Antibody design against a DUF2805 domain-containing protein

The target is a DUF2805 domain-containing protein from unclassified Pelagibacteraceae, or possibly one domain of it: MLDVYNLMKYLTPYELDHLKHLAHNDHIPYEEINNHYKIDESDLKNLMRFLLNDQDYLNWKKIYKKNKSNMKSR

The starting antibody Fv, numbered sequentially along each chain, is: VH: EVQLVESGGGLVKPGGSLRLSCAASGFTFSDYEMNWVRQAPGKGLEWVGRIENKPRGYPTDYAAPVKGRFTISRDDSKNTLYLQMNSLKSEDTAVYYCTTLVFDESSGVWFDYWGQGTLVTVSS VL: QSVLTQPPSVSGAPGQRVTISCTGSSSINISNKDVYWYQQLPGTAPKLIIYGNSNRPSGVPDRFSASKSGPSASLAITGLQAEDEADYYCQSYKFGSSLSLVFGTGTKVTVL

Structure prediction before any mutation:
């Protein structure tokens, strides 16, 4: 498990806010997030669990799984 | 205790150059982005630019009015942030602050820190 | 360049409520971005009083509050006190190929 506090220092407060808004509004694929921020998938999930309330996290995770599945079927 | 202390301000003629320093202590300097913010006498705050932390490889960003004339750098071994100002203009006259947001692991929140500022006067 | 627009001044008597608006423009849209608020007492460096749209740092009185609705953010000071007389700045950012921070034009709060 990567330390969430190290992730909080790795990104700026403004980049953390950008990730929260992507989660709410755009549901961007993991590959785009990794290309921009260079964080792996487990770190992204841990960070989103920390940044989002329980309801928003479950919603993000559901749509994230759906988008990942759609990418594979193409 | 976190401290930021600017130095290097002074009087300079238009077209001249000046280098500001910001000495940091009380936090792991290499972990944090640093910003320069200026304030002309009697005016508002204006962002000048920033430099990212060591893990991110030190990319910089600048406000349009200073881009190409100002250069931000840092020396993490000396816990020092720098602002090299070239081709100075009268509109660059301001108090220059270094500032950052530091993540406090014990409380899980961000705190802002500012230096006291250093005055740069560009006048003929 | 890009600025966030604030009223130049607001005033109120002790105990009253004042509000300060912070509005984006075509060059900076704050609808989907966190807004920060700073207090600058005369002769001092700014101090953060609101982060993440509505959160107060430790030690900031709860008579300071903030909210954001669409393209506009608002700082409210209730129970206005003499020591609240200061300049107040909102701050947000533009994020694209590079990051830039954007301060508001500033508001002087006068206690009558």
């Amino acid at each position: 498990m990567l330390d969430v506090y190290n992730l909080m220092k790795y990104l700026t407060p403004y980049e953390l806010d950008h990730l929260k808004h992507l989660a709410h509004n755009d549901h961007i694929p993991y590959e785009e997030i990794n290309n921009h921020y260079k964080i792996d998938e487990s770190d992204l999930k841990n960070l989103m669990r920390f940044l989002l309330n329980d309801q928003d996290y479950l919603n993000w995770k559901k749509i994230y799984k759906k988008n990942k599945s759609n990418m594979k079927s193409r | 205790e976190v401290q930021l202390v600017e130095s290097g301000g002074g009087l300079v003629k238009p077209g001249g150059s000046l280098r500001l320093s910001c000495a940091a202590s009380g936090f792991t300097f290499s972990d944090y982005e640093m910003n320069w913010v200026r304030q002309a006498p009697g005016k508002g705050l204006e962002w000048v630019g920033r430099i990212e932390n060591k893990p991110r490889g030190y990319p910089t960003d600048y406000a349009a009015p200073v881009k190409g004339r100002f250069t931000i750098s840092r020396d993490d071994s000396k816990n020092t942030l720098y602002l090299q100002m070239n081709s100075l203009k009268s509109e660059d006259t301001a108090v220059y602050y270094c500032t950052t947001l530091v993540f406090d692991e014990s409380s899980g929140v961000w705190f802002d820190y500012w230096g006291q500022g250093t005055l740069v006067t560009v006048s003929s | 360049q890009s600025v966030l627009t604030q009223p130049p001044s607001v005033s109120g008597a002790p105990g009253q409520r004042v509000t300060i608006s912070c509005t984006g423009s075509s060059s900076i849209n704050i609808s989907n971005k966190d807004v920060y608020w700073y207090q600058q007492l005369p002769g001092t460096a700014p101090k953060l009083i609101i982060y993440g749209n509505s959160n107060r740092p430790s030690g900031v009185p709860d008579r300071f509050s903030a909210s954001k609705s669409g393209p506009s953010a608002s700082l409210a000071i209730t129970g206005l006190q003499a020591e609240d007389e200061a300049d107040y700045y909102c701050q947000s950012y533009k994020f694209g190929s590079s990051l830039s921070l954007v301060f508001g034009t500033g508001t002087k709060v006068t206690v009558l």

All structures and effects on binding here are a model's predictions, plausible perhaps, but never measured.

Variant 1. The swap light Y93L is predicted to be neutral, so the starting design remains the baseline. In CDR-L3, the tyrosine rests against target Tyr14 and Asp17 and hydrogen-bonds to Asp17. Leucine keeps the packing but cannot make the bond. Heavy-chain contacts also shift, with Glu33 gaining a hydrogen bond to target Thr12 while Pro55 and Arg56 stop packing against target Tyr10. Hydrophobic bulk may be enough here, or the gains may offset the losses.

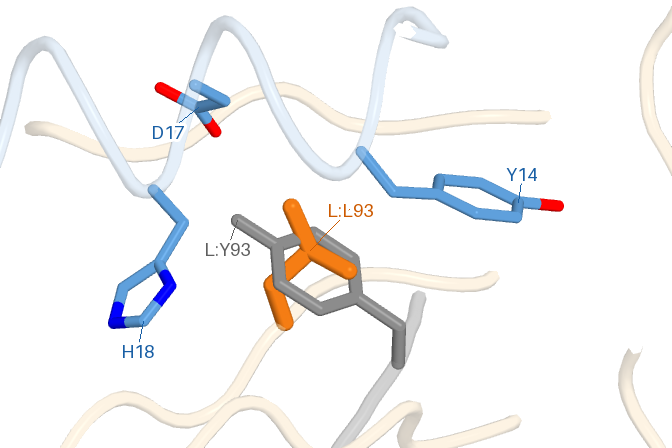
Light Y93L beside target Tyr14, Asp17 and His18, with the old side chain gray, the new one orange and target residues blue. Only one of the repeated predictions is pictured each time, with dashes for its possible hydrogen bonds; the text follows the consensus of the predictions, so the two can differ.

Variant 2. Heavy N53R ranks worse than the baseline and is dropped. This CDR-H2 asparagine only grazes target Lys9 and Tyr10, and with arginine the model cannot place the antibody confidently. A long, positive side chain may fit poorly so near a lysine, but there is no reliable structure to check this against.

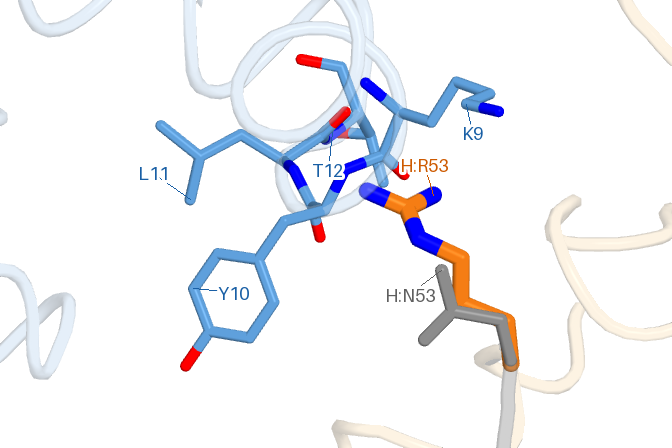
Heavy N53R, laid onto the earlier design's pose, near target Lys9, Tyr10, Leu11 and Thr12.

Variant 3. Heavy W110V gives a poorer predicted binder and is not kept. The CDR-H3 tryptophan lies against target Met8 and Pro13, nonpolar partners well suited to a broad aromatic ring. With valine, no dependable binding pose emerges. Valine is hydrophobic too, so what is missing is probably the reach and surface area of the ring.

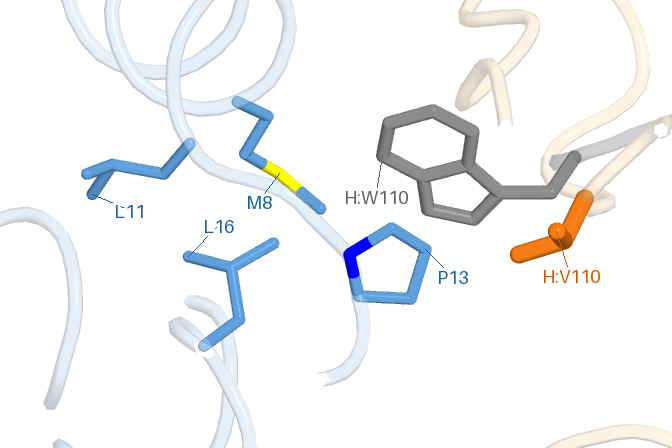
Heavy W110V with target Met8, Leu11, Pro13 and Leu16.

Variant 4. Light F95S is expected to enhance affinity and becomes the baseline. The CDR-L3 phenylalanine contacts target Glu15, His18, His36 and Tyr37, whereas serine touches only His18. Meanwhile, light Tyr93 gains a hydrogen bond to the backbone of target His18. One reading is that the bulky ring sits awkwardly among these largely polar groups, and removing it lets the loop settle. A residue with many contacts is not necessarily helping.

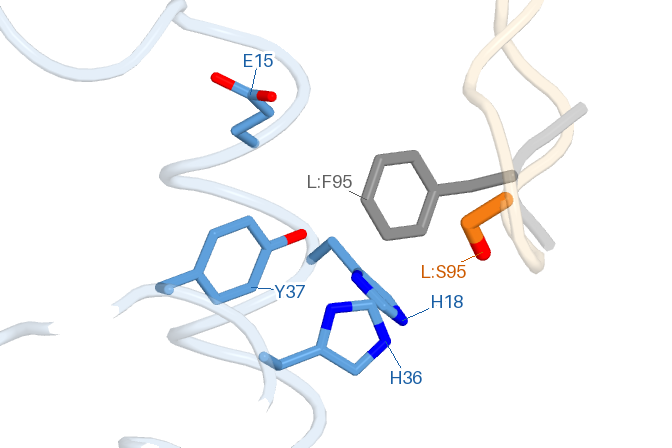
Light F95S with target Glu15, His18, His36 and Tyr37.

Variant 5. The swap heavy E52Q is predicted to be beneficial and is carried forward alongside light F95S. In CDR-H2, the glutamate puts a negative charge close to target Glu15. Glutamine has nearly the same shape but is neutral, and it hydrogen-bonds to Glu15. Turning repulsion into a bond likely explains the gain, even though heavy Arg50 loses its salt bridge to the same residue. Light Leu99 also takes over from light Ser95 in packing against target His18.

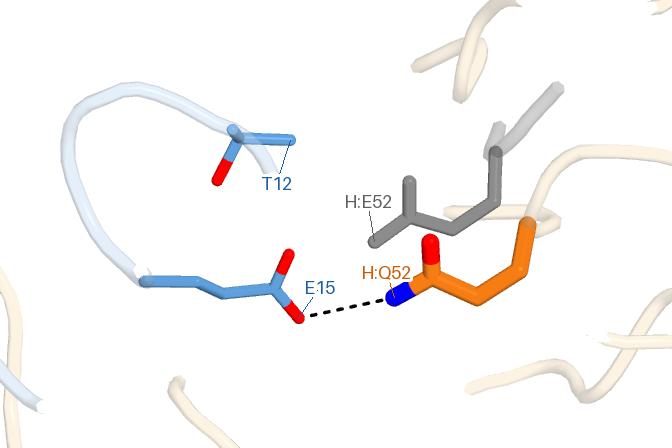
Heavy E52Q with target Thr12 and Glu15.

Variant 6. Light Y36W ranks about level with the baseline, which stays as it is. The CDR-L1 tyrosine sits against target Tyr14, and the larger tryptophan extends that contact to Pro13. Elsewhere, light Asn32 loses a hydrogen bond to target His21. The position seems to accept either aromatic ring, with no net reward for the extra surface.

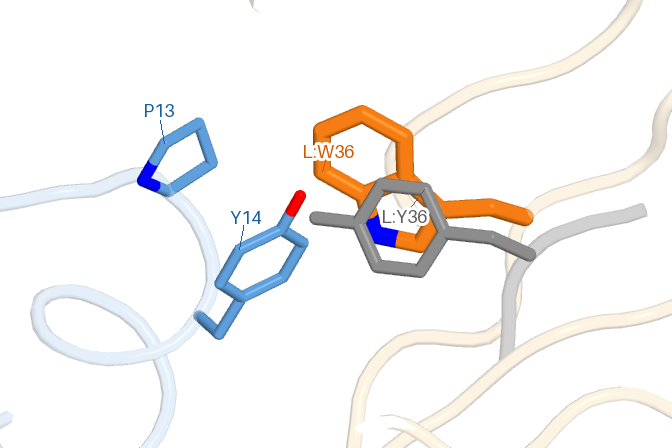
Light Y36W with target Pro13 and Tyr14.

Variant 7. Light Y93E is far inferior by the score and is discarded. In the current baseline, this tyrosine packs against target Tyr14, Asp17 and His18, and hydrogen-bonds to Asp17 and the His18 backbone. The glutamate variant has no trustworthy pose. Leucine was tolerated here in the starting design, so the missing hydroxyl is unlikely to be the whole story. More probably, the harm comes from replacing hydrophobic bulk with a negative charge beside target Asp17.

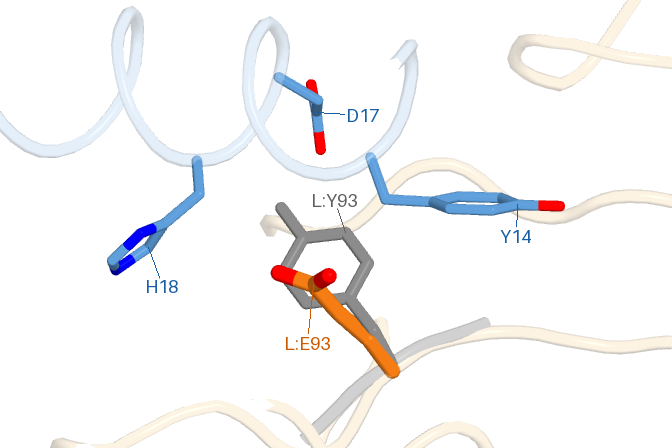
Light Y93E, laid onto the earlier design's pose, near target Tyr14, Asp17 and His18.

Variant 8. Light L101E is expected to reduce affinity sharply, and the leucine stays. Both side chains contact target Tyr14 from CDR-L3, but they are not chemically equivalent. Leucine offers the ring a nonpolar surface, while glutamate presumably pays a price for pulling its charge out of water. Heavy Phe103 also loses contact with target Lys9, and light Asn32 loses its hydrogen bond to target His21.

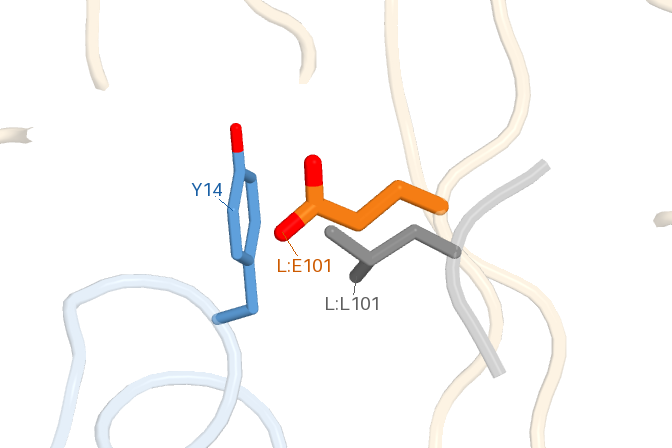
Light L101E beside target Tyr14.

Variant 9. At the same position, light L101Y ranks worse and is set aside. Tyrosine still meets target Tyr14, light Ser95 regains contact with target His18, and the bond from light Asn32 to target His21 gives way to one involving the backbone. These small shifts do not clearly explain the loss. Taken with the glutamate result, it suggests a site suited to a medium-sized aliphatic side chain, with a large ring costing less than a charge.

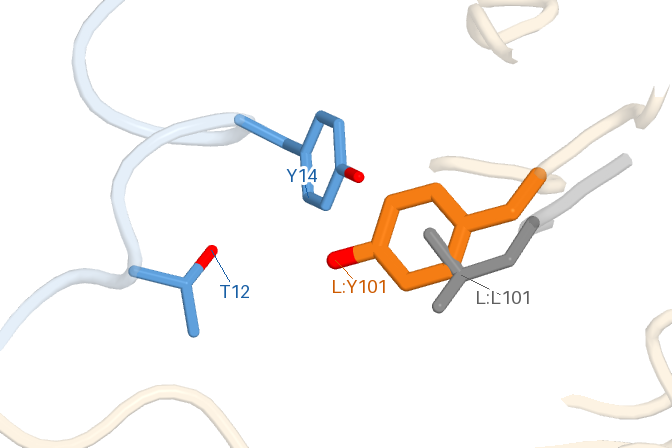
Light L101Y with target Thr12 and Tyr14.

Variant 10. Heavy N53D is predicted to be strongly deleterious and is rejected. By this stage the asparagine hydrogen-bonds to the backbone of target Lys9. With aspartate, the model finds no convincing placement for the antibody. Aspartate is similar in size but lacks the amide that can donate a hydrogen bond to a backbone carbonyl. Since arginine also ranked worse, this position appears to prefer a compact, neutral donor over either charge.

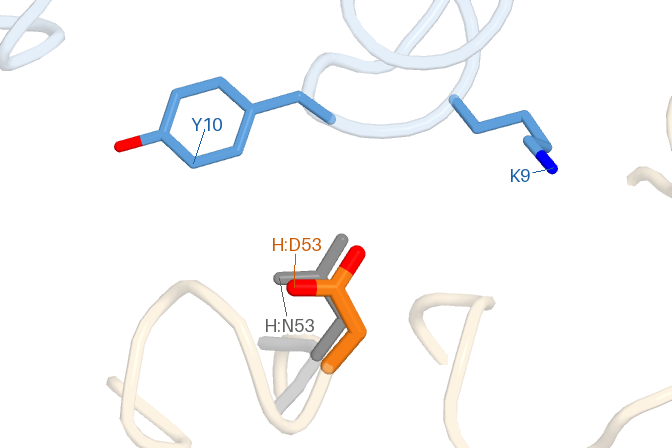
Heavy N53D, laid onto the earlier design's pose, near target Lys9 and Tyr10.

Variant 11. Light K33E makes a much poorer predicted binder, leaving the baseline unchanged. The CDR-L1 lysine has only a glancing contact with target Asp17, yet reversing its charge leaves the pose uncertain. Electrostatic forces act beyond direct contact. Light Asp34 already lies near target Asp17, so the lysine may temper a cluster of negative charge that glutamate would intensify.

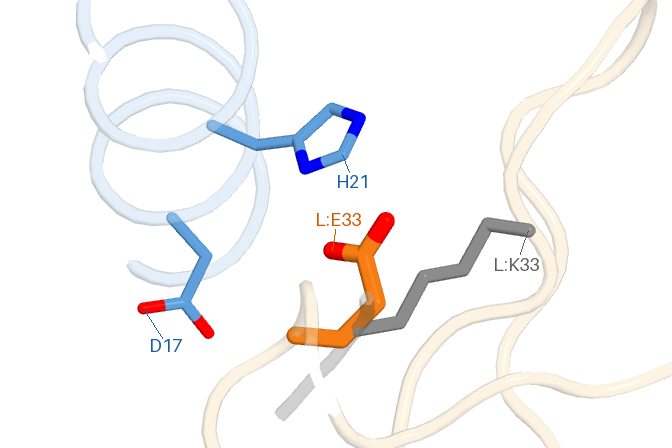
Light K33E with target Asp17 and His21.

Variant 12. Light P57R is superior by the score and joins light F95S and heavy E52Q in the baseline. Neither proline nor arginine at this CDR-L2 position makes a consistent contact with the target, so the contacts do not explain the gain. A change in loop flexibility or overall charge is possible, but remains a guess.

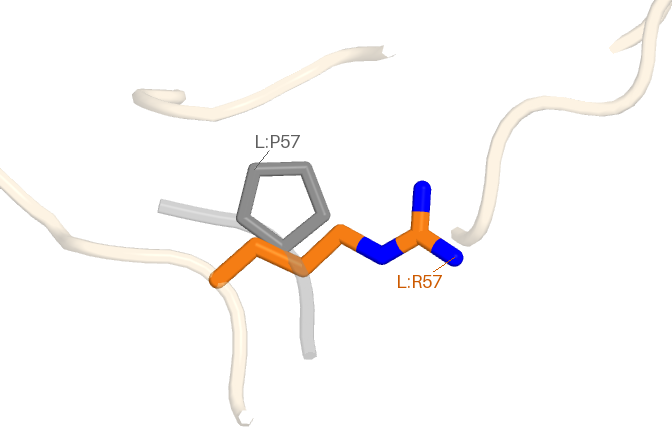
Light P57R, with no target residue close enough to be drawn.

Variant 13. The swap heavy F111L is predicted to be deleterious and is not adopted. Neither side chain holds a lasting contact with the target, although heavy Asn53 loses a hydrogen bond to the backbone of target Tyr10. The phenylalanine directly follows heavy Trp110 in CDR-H3. It may support the loop from within the antibody, a job the smaller leucine would do less well.

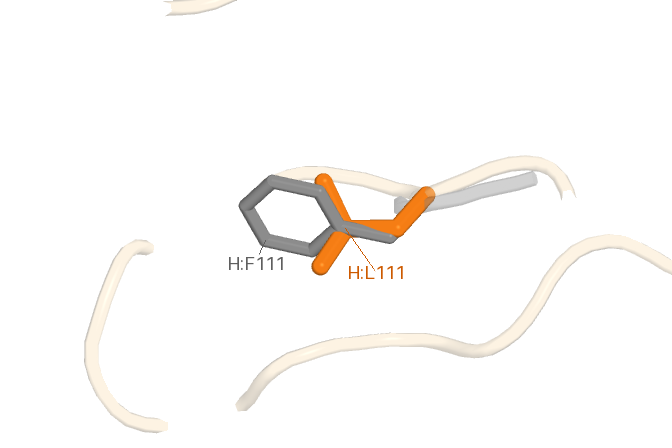
Heavy F111L, with no target residue near enough to be shown.

Variant 14. Heavy R56S ranks far worse, so arginine is retained. From CDR-H2, it lies along target Tyr10 and forms a salt bridge with target Glu15. Serine is short and uncharged, making no bridge and scarcely reaching Tyr10. Heavy Arg50 recovers its own bridge to Glu15, which evidently does not make up the difference. The value of heavy Arg56 probably lies in supplying packing and complementary charge together.

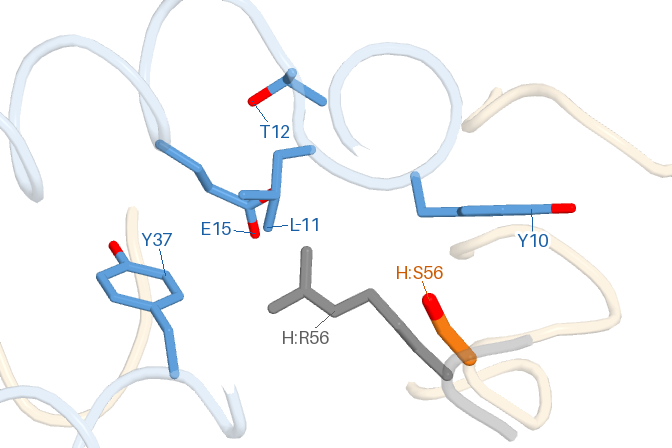
Heavy R56S with target Tyr10, Leu11, Thr12, Glu15 and Tyr37.

Variant 15. Light L99I leaves predicted affinity essentially unchanged and is not carried forward. The CDR-L3 leucine touches target Tyr14, Glu15 and His18, while isoleucine keeps only His18, which light Ser95 now contacts again. Heavy Asn53 loses its bond to the backbone of target Tyr10, but heavy Glu33 no longer sits close to the like charge of target Glu15. These changes may roughly cancel.

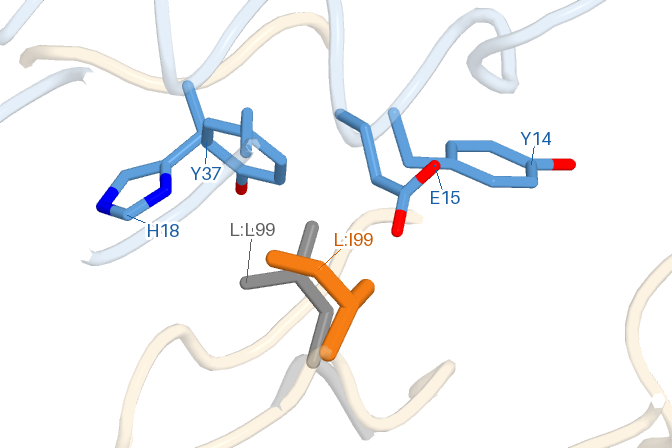
Light L99I with target Tyr14, Glu15, His18 and Tyr37.

Variant 16. Heavy G108T is neutral by the score, and the baseline keeps its glycine. That CDR-H3 residue has no stable contact with the target, whereas threonine reaches target Phe50. There seems to be room for a small side chain, but the added contact brings no net predicted benefit.

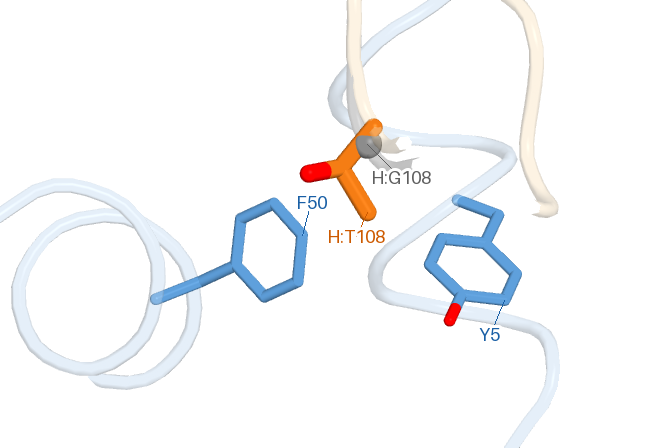
Heavy G108T with target Tyr5 and Phe50.

The best design overall is variant 12, which combines light F95S, heavy E52Q and light P57R. It ranks far better than the start, and the model is moderately confident of its interface. Its sequence is: VH: EVQLVESGGGLVKPGGSLRLSCAASGFTFSDYEMNWVRQAPGKGLEWVGRIQNKPRGYPTDYAAPVKGRFTISRDDSKNTLYLQMNSLKSEDTAVYYCTTLVFDESSGVWFDYWGQGTLVTVSS VL: QSVLTQPPSVSGAPGQRVTISCTGSSSINISNKDVYWYQQLPGTAPKLIIYGNSNRRSGVPDRFSASKSGPSASLAITGLQAEDEADYYCQSYKSGSSLSLVFGTGTKVTVL

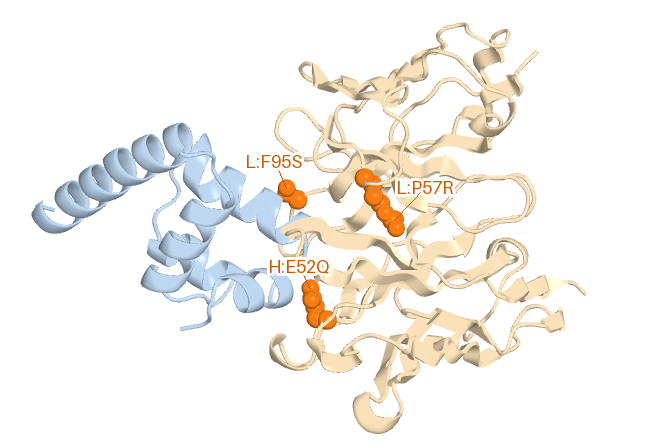
The whole final complex, with the target pale blue, the binder pale orange and the side chains that differ from the start as orange spheres.

On this largely helical site, the predictions favor nonpolar cover for target Met8, Pro13 and Tyr14. Heavy Trp110 supplies a large ring against Met8 and Pro13, and light 101 does best as leucine against Tyr14. Around the same tyrosine, light 36 accepts tyrosine or tryptophan, light 93 tyrosine or leucine, and light 99 leucine or isoleucine. Heavy Leu101 and Phe103 add packing, and heavy Asp31 and Glu105 form salt bridges with target Lys9, though these positions were not varied.

For the polar part of the site, the predictions favor positive or neutral partners near target Glu15 and Asp17: arginine at heavy 56, glutamine at heavy 52 and lysine at light 33. Heavy 53 is best left as asparagine, bonding to the backbone of target Lys9 and Tyr10, and light 95 does better as a small serine than as phenylalanine. Away from direct contact, heavy Phe111 and light Arg57 are preferred for less certain reasons. The predictions argue against adding negative charge near target Tyr14, Glu15 or Asp17, placing either charge at heavy 53, putting a large ring at light 101, and shortening heavy Trp110 or Arg56.